# Side-chain replacements in a nanobody against a bacterial ABM domain

The target was a bacterial ABM domain-containing protein.

Target sequence: MYGLIGRMLSVDGQRDALLDLLLEGTGEMPGCVSYIVARDPKDPNGIWITEVWETQAHHMASLKLPAVQTTIAKARPIIAGFAERFETEPVLRS

Starting nanobody, numbered sequentially along the chain: EVQLAESGGGLVEPGGSLRLSCAASGRTISDDLLGWGRQAPGKQRELVATIKADGTTNYVDSVKGRFTISRDNAKNTVYLQMNSLKPEDTAVYYCNAVDGFWGAGAEQSWGQGTQVTVSS

This is the structural model for those sequences.
């Protein structure tokens, strides 16, 4: 298992628009076990993202998917930055 | 693979100015999302300014109108001009470069930091 925890920042007033794009663009990705997006309650522009993938290769391949690329292009004007990033080794309940 | 080296920090009186520089090596950062974060003692690091490859900038409210981020792609360098400094700007300032613009997996690099102290 390959895990990622990160925090994206939206442009002021655009967090919910960025959340909508994240939810639209991340459906049905090969090797994606979990993809959870959440509002940061301490930062009105902050979005926490928790990703679990079967392998790192599946995560890297997802960035080349046409639906993901289309979503990235729409999101780029409303992304302000990237903050925390952690790699993890998820342990799932059997 | 990118190494980021900050400079230009120091001690300055309230109302003063500093210009921070961040030189990148190991690869070109001309297509990266570049930024400056800061970490005050006992606090989490906060991203205060960013600049996209197309020159579009974003700032947190606490520094708007006082700080200006800029980039010089020919020198592989990003800058932070800090004017009208306040004691609450005291922090270690870190340069940030993000390659690949998506999700939790965006590749981020941070420098070692430069201390800015605003005190009379």
């Amino acid at each position: 298992m390959y895990g990622l925890i990160g925090r994206m920042l939206s442009v002021d007033g655009q967090r919910d628009a960025l959340l909508d794009l994240l939810l639209e663009g991340t459906g049905e990705m090969p090797g994606c076990v979990s993809y959870i997006v959440a509002r940061d309650p301490k930062d009105p522009n902050g979005i926490w993202i928790t990703e679990v993938w079967e392998t790192q290769a599946h995560h890297m391949a997802s960035l080349k998917l046409p639906a993901v690329q289309t979503t990235i292009a729409k999101a780029r004007p409303i992304i302000a930055g990237f903050a925390e990033r952690f790699e993890t080794e998820p342990v799932l309940r059997s | 693979e990118v190494q980021l080296a900050e400079s230009g920090g120091g001690l300055v009186e309230p109302g003063g100015s500093l210009r921070l520089s961040c030189a990148a090596s190991g690869r070109t950062i001309s297509d990266d999302l570049l930024g400056w974060g800061r970490q005050a003692p006992g606090k989490q690091r906060e991203l205060v300014a960013t600049i996209k490859a197309d020159g579009t900038t974003n700032y947190v409210d606490s520094v708007k109108g006082r700080f200006t981020i800029s980039r010089d792609n020919a020198k592989n360098t990003v800058y932070l001009q800090m004017n009208s400094l306040k004691p609450e700007d005291t922090a270690v300032y870190y340069c940030n470069a993000v390659d690949g613009f998506w999700g939790a997996g965006a590749e981020q690099s941070w420098g070692q930091g430069t201390q800015v102290t605003v005190s009379s």

All structures and binding changes here came from computational prediction, not measurement.

## Design 1: F101L+E107L

The binder carrying F101L+E107L, both in CDR3, roughly matched its parent, the starting nanobody, in predicted binding. Leucine 101 still lay against target F82, while leucine 107 gave up a salt bridge and only grazed target R85. That bridge seemed dispensable in this pairing, but with no gain, the parent was kept.

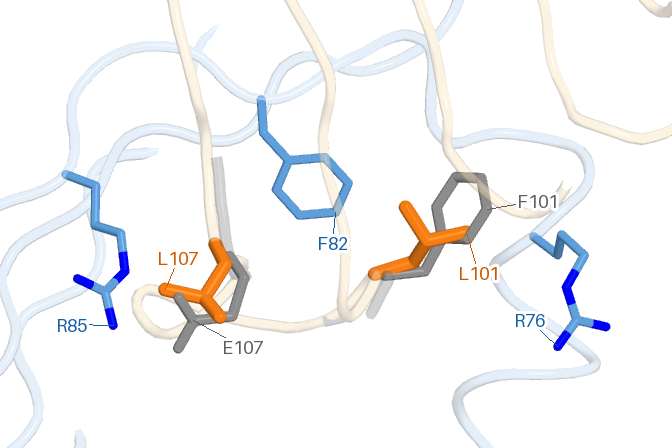
F101L+E107L near target R76, F82 and R85, with old side chains gray, new ones orange and target residues blue. Here and below, any dashes link polar atoms that lie close in one sampled model; the description keeps to bonds found in a majority of the models.

## Design 2: G103V

With G103V in CDR3, predicted binding was looser than the parent's. Neither glycine nor valine made much contact, but binder L47, T50 and W102 lost their packing against target L9, A80 and M8, respectively. A branched side chain may have distorted the loop and shifted the whole nanobody.

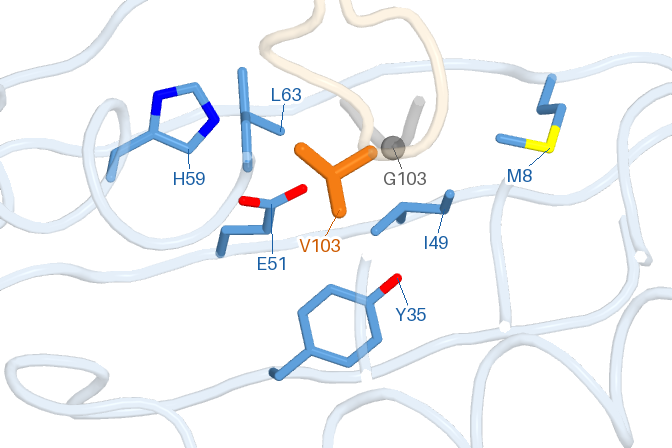
G103V among target M8, Y35, I49, E51, H59 and L63.

## Design 3: T50P

T50P in CDR2 made predicted binding far weaker. The threonine had rested on target A80 and hydrogen-bonded to its backbone. The variant could not be placed reliably, but proline lacks the hydroxyl and constrains the main chain, and either could have mattered.

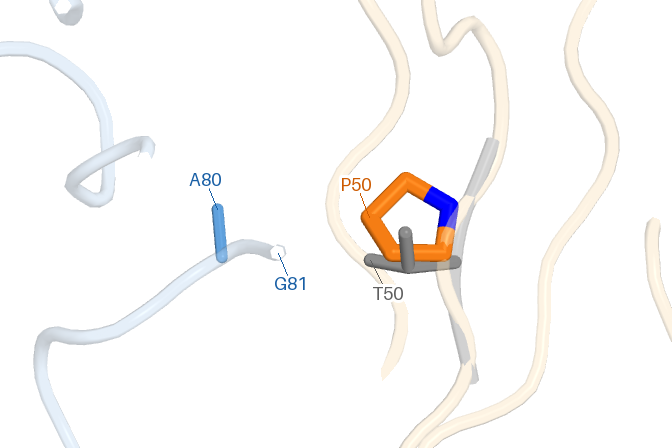
T50P overlaid on the parent's pose, beside target A80 and G81.

## Design 4: L33V+Q108A

The L33V+Q108A variant's modelled grip was far looser than before. In the parent, CDR1 L33 covered target G81 and F82, while CDR3 Q108 met F82 and hydrogen-bonded to the backbone of target A83. Shortening both probably stripped support from this strand, though no dependable complex emerged and their effects could not be separated.

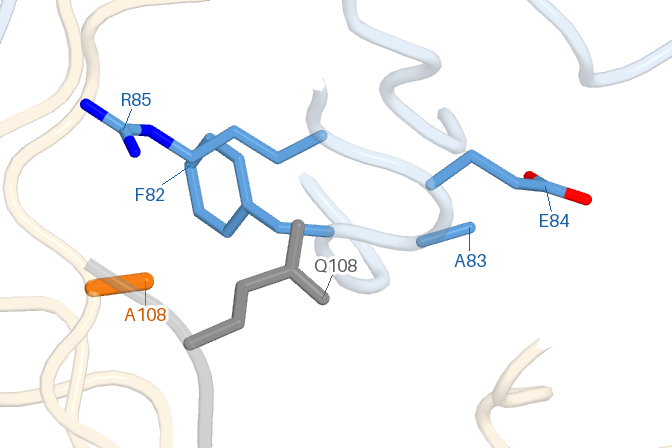
Q108A beside target F82, A83, E84 and R85.

## Design 5: G105L

Predicted binding was impaired by G105L in CDR3. Like glycine, the leucine only skimmed target L4, E51 and R85. Meanwhile binder W102 lost its packing with target M8 and L22, and binder L33 with target G81, suggesting that the added bulk unsettled more useful contacts.

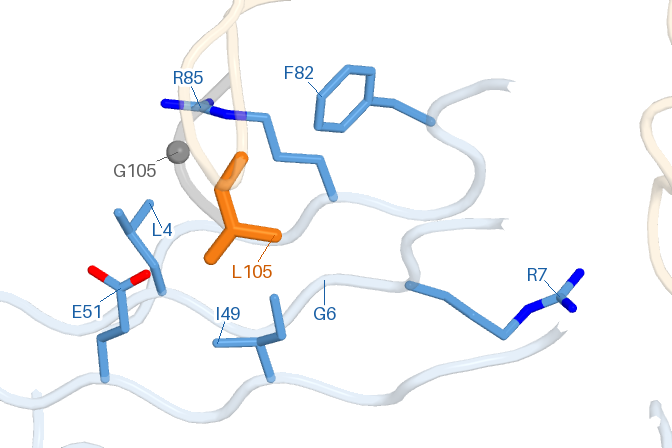
G105L near target L4, I49, E51, F82 and R85.

## Design 6: N58D

Next to the parent, the CDR2 variant N58D was predicted to bind worse. Both side chains sat against target A80, so the contacts did not explain the loss.

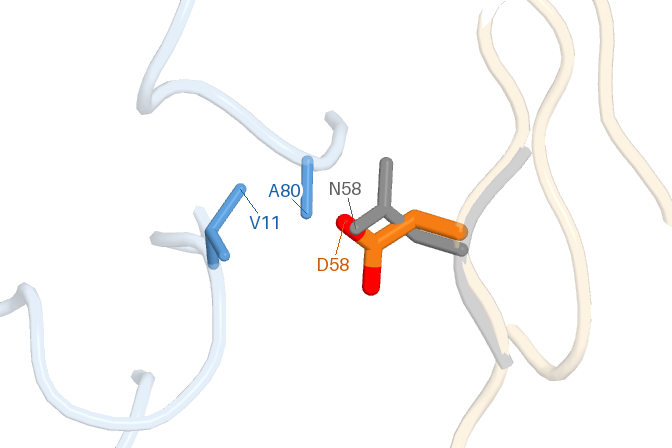
N58D beside target V11 and A80.

## Design 7: W102F+E107Q

The binder carrying W102F+E107Q underperformed the parent in modelled binding. CDR3 W102 had filled a largely hydrophobic pocket lined by target M8, L22, L63, T71, I72, A75 and I79. Phenylalanine reached target T26 but kept only L22, T71 and I72. An underfilled pocket was a plausible cause, although Q107 also lost the salt bridge to target R85.

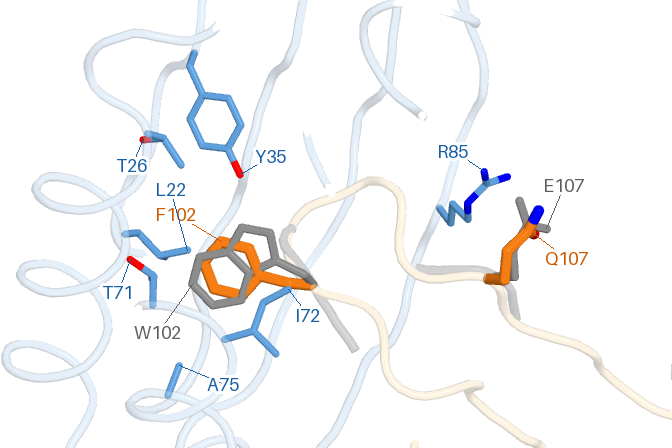
W102F+E107Q with target L22, T26, T71, I72, A75 and R85.

## Design 8: N58I

N58I gave a binder expected to be looser than the parent. Isoleucine still met target A80, but binder T50 no longer packed there, binder K64 lost its salt bridge to target D12, and binder F101 traded target F82 for L63. The branched side chain may have tilted the nanobody.

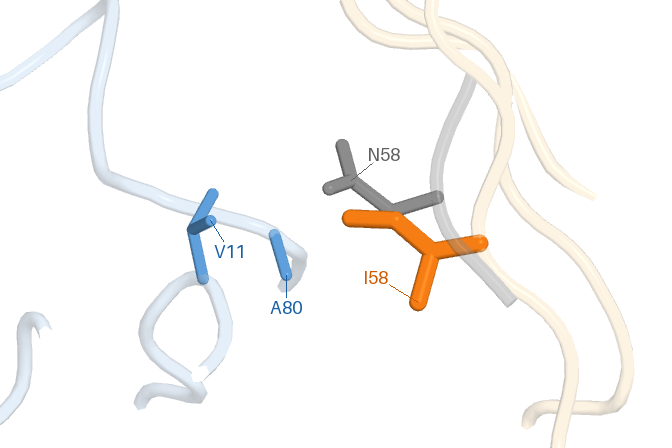
N58I beside target V11 and A80.

## Design 9: N58V

N58V made computed binding weaker. Valine also stayed against target A80, while binder L47, T50 and W102 lost packing with target G81, A80 and M8, respectively. Touching A80 was apparently not enough, and neutral, polar asparagine seemed to suit the spot better than an acidic or hydrophobic group.

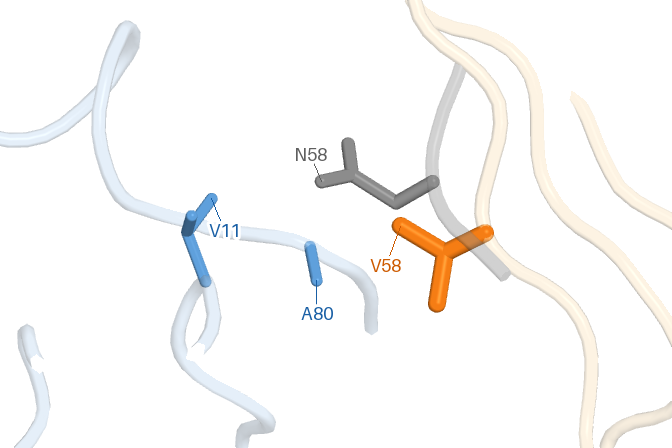
N58V beside target V11 and A80.

## Design 10: T50L

The T50L variant's predicted grip was far looser than the parent's, and its placement was uncertain. Like proline, leucine cannot reproduce threonine's hydrogen bond to the backbone of target A80, which pointed to a need for a small hydroxyl-bearing side chain here.

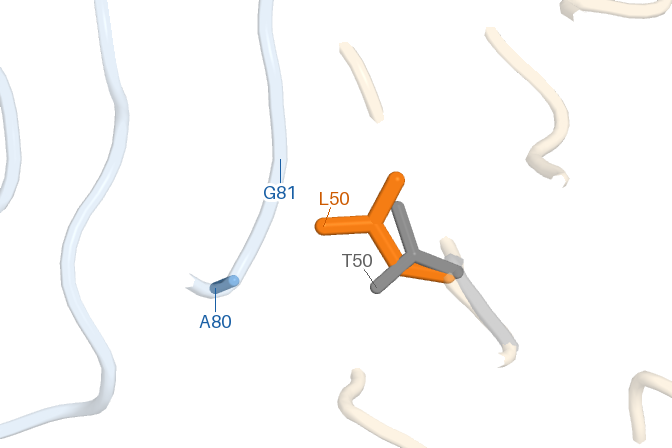
T50L overlaid on the parent's pose, beside target A80 and G81.

## Design 11: L33F+K52Y

Modelled binding was impaired by L33F+K52Y. Binder F33 spread across target I79 to F82. In CDR2, tyrosine leaned on target R76 and I79 and kept lysine's hydrogen bonds to their backbones, but not the one to P77.

Binder F101 and W102 gained contacts with target I72 and V68, yet packing against target M8 and L9 disappeared, along with the salt bridge to D12. The rings may have won their local contacts by displacing the rest of the interface.

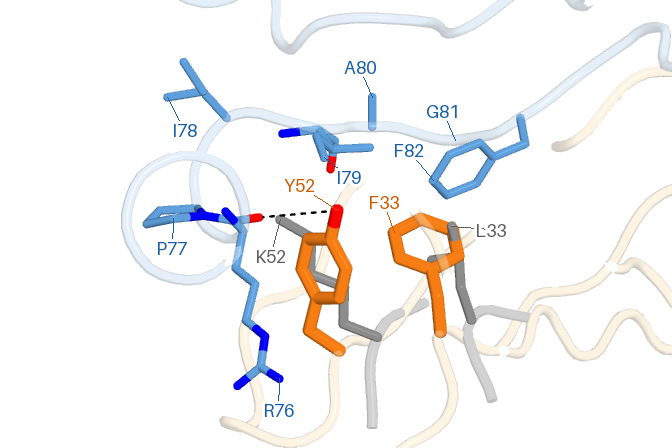
L33F+K52Y along the target segment from R76 to F82.

## Design 12: V98I

Compared with the parent, V98I was predicted to bind far worse. V98, at the base of CDR3, had rested against target F82. The variant yielded no trustworthy complex, but such a cost for one extra carbon suggested very little spare room.

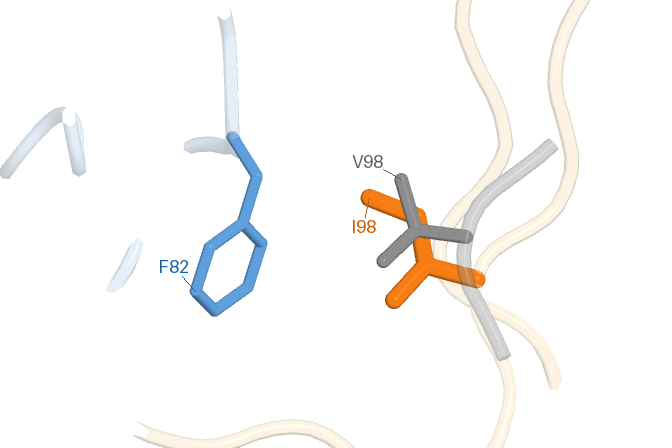
V98I beside target F82.

## Design 13: F101L+G105R

The binder carrying F101L+G105R fell far short of the parent in predicted binding and could not be positioned with confidence. F101L had been tolerated alongside E107L, so suspicion fell on the arginine, which may not have fitted where glycine skirted target L4, E51, H59 and R85. It was not tested alone, however.

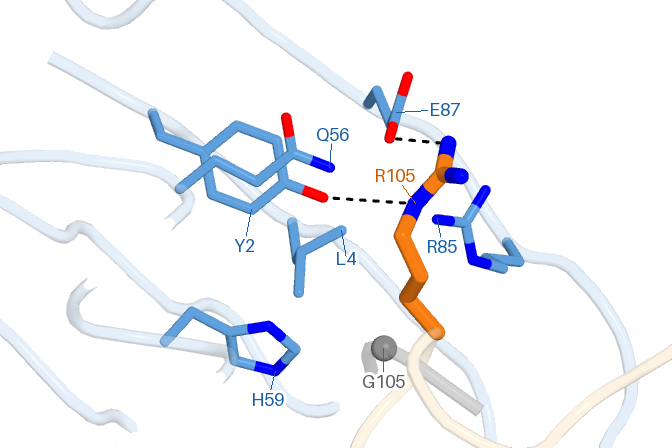
G105R near target Y2, L4, Q56, H59, R85 and E87.

## Design 14: F101I

With F101I, binding was expected to be looser than the parent's. Isoleucine only brushed target F82, and binder T50 lost its packing on target A80. Since leucine had preserved the F82 contact, branching close to the backbone may have been the problem.

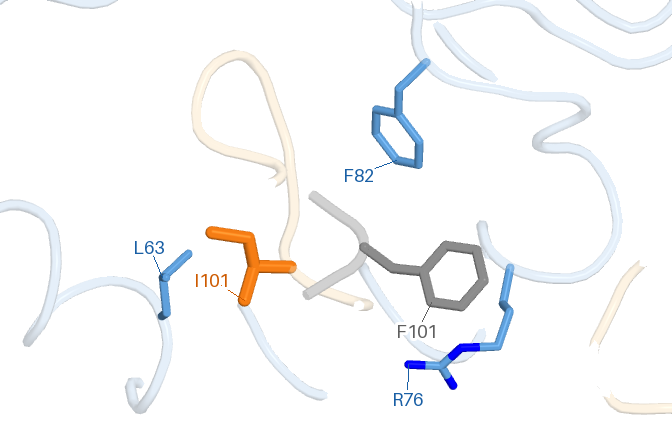
F101I near target L63, R76 and F82.

## Design 15: L33M+F101D

L33M+F101D made predicted binding stronger, and this design became the parent. Flexible methionine kept leucine's contacts with target G81 and F82 and extended to A80. Aspartate exchanged the packing on F82 for a salt bridge with R76, on a target helix.

These gains apparently outweighed the loss of binder L47 and T50 packing on target G81 and A80, and of binder A106's backbone hydrogen bond to target R85. Neither replacement could be credited alone.

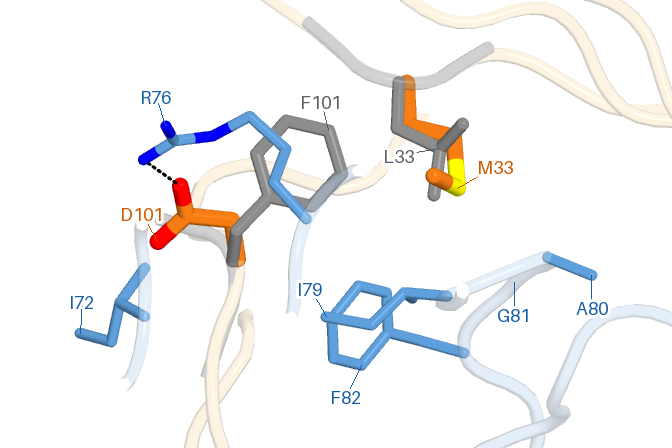
L33M+F101D with target R76, A80, G81 and F82.

## Design 16: N58G+G103K

The N58G+G103K variant's computed grip was far looser than the new parent's, with no reliable binding mode. One replacement removed the side chain that met target A80, and the other put a long, charged one where valine had already fared poorly. Either could have been responsible.

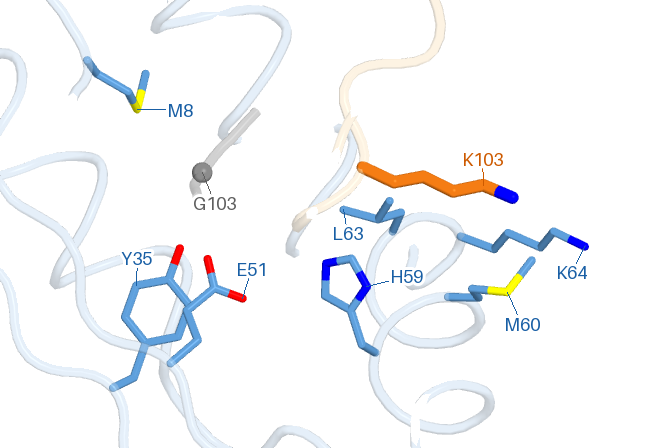
G103K overlaid on the parent's pose, near target M8, Y35, E51, H59 and L63.

## Design 17: Q108I

Predicted binding improved with Q108I, which joined L33M+F101D in the parent. Glutamine had contacted target F82 and A83 and hydrogen-bonded to the A83 backbone. Isoleucine gave up that bond but lay along F82, A83, E84 and R85, so broader nonpolar coverage of the strand seemed worth more.

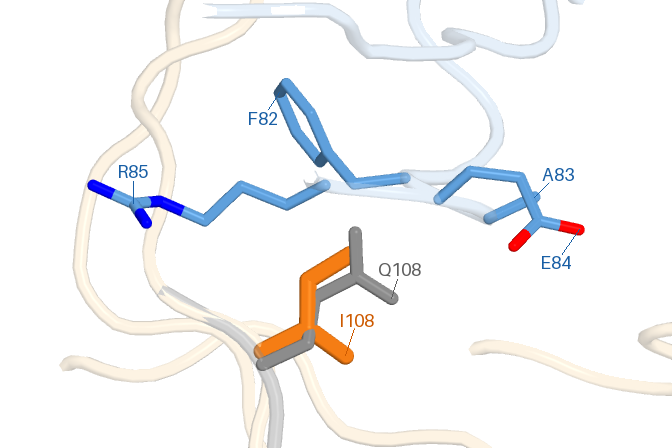
Q108I beside target F82, A83, E84 and R85.

## Design 18: I108N

Next to this parent, I108N was predicted to bind worse. Asparagine hydrogen-bonded to the backbone of target F82 and A83, and binder L47 regained target G81, but isoleucine's packing along the strand was gone. Hydrogen bonds must repay the cost of shedding water, which may be why packing again did better here.

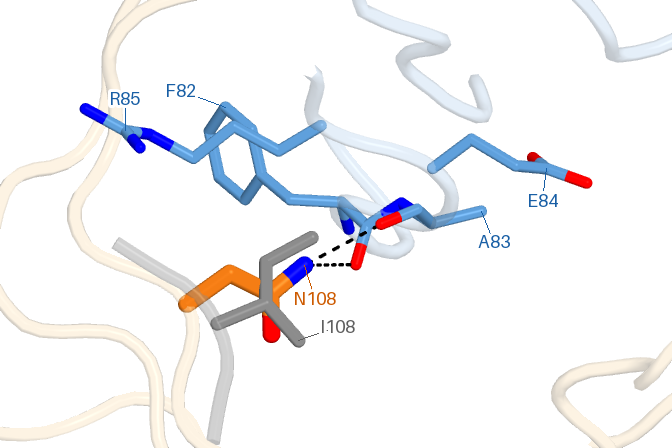
I108N beside target F82, A83, E84 and R85.

## Design 19: M33L+E107R

The binder carrying M33L+E107R underperformed the parent in predicted binding. Restoring leucine gave up position 33's contact with target A80. Arginine lost glutamate's packing and salt bridge with target R85 and brought a like charge near it. Both changes may have contributed, and a new hydrogen bond from binder N96 to the backbone of target F82 did not compensate.

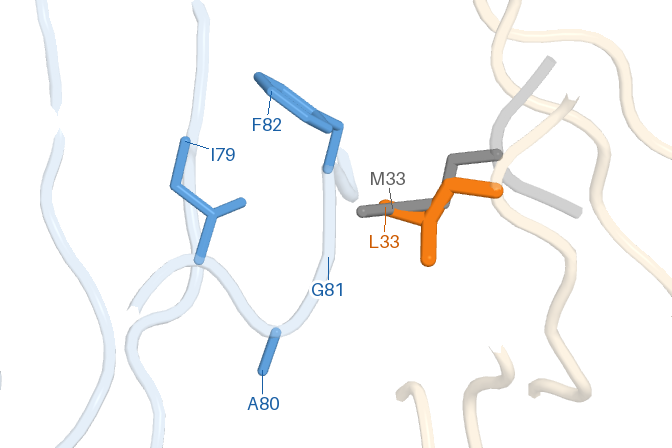
M33L beside target I79, A80, G81 and F82.

## The best design and what the target wants

The best was design 17, carrying L33M+F101D+Q108I. It was predicted to bind far better than the starting nanobody, with a confidently modelled interface.

Final sequence: EVQLAESGGGLVEPGGSLRLSCAASGRTISDDMLGWGRQAPGKQRELVATIKADGTTNYVDSVKGRFTISRDNAKNTVYLQMNSLKPEDTAVYYCNAVDGDWGAGAEISWGQGTQVTVSS

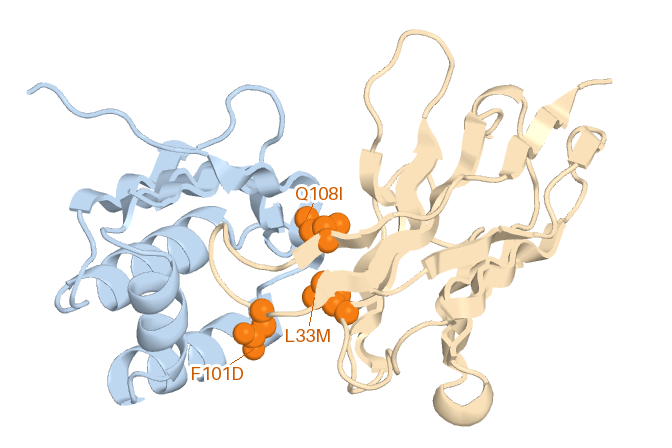
The final complex, with the target pale blue, the binder pale orange and the L33M+F101D+Q108I side chains as orange spheres.

The predictions favored close nonpolar coverage of the target strand from A80 to R85, with binder M33, V98, A106 and I108 gathered around target F82. Fit mattered: position 98 preferred valine to isoleucine, while position 108 preferred isoleucine to the polar amides. Binder W102 filled the neighboring, mostly helical pocket, where a large aromatic appeared useful. Binder A104, never varied, sat against target L4, I5, I49 and E51.

Around this core, the predictions favored polar residues, with binder T50 bonded to the backbone of target A80 and a neutral N58 beside it. The best design also kept binder K52 on the backbone of target I79 and paired binder D101, E107 and K64 with target R76, R85 and D12, though none of these charged residues was tested in isolation.

The predictions argued against adding bulk at binder G103 or G105, replacing T50 or N58, shortening positions 33 and 108 together, or putting aromatics at both 33 and 52. Several unfavorable replacements kept their local contacts while others vanished far away, so each is best judged across the whole interface.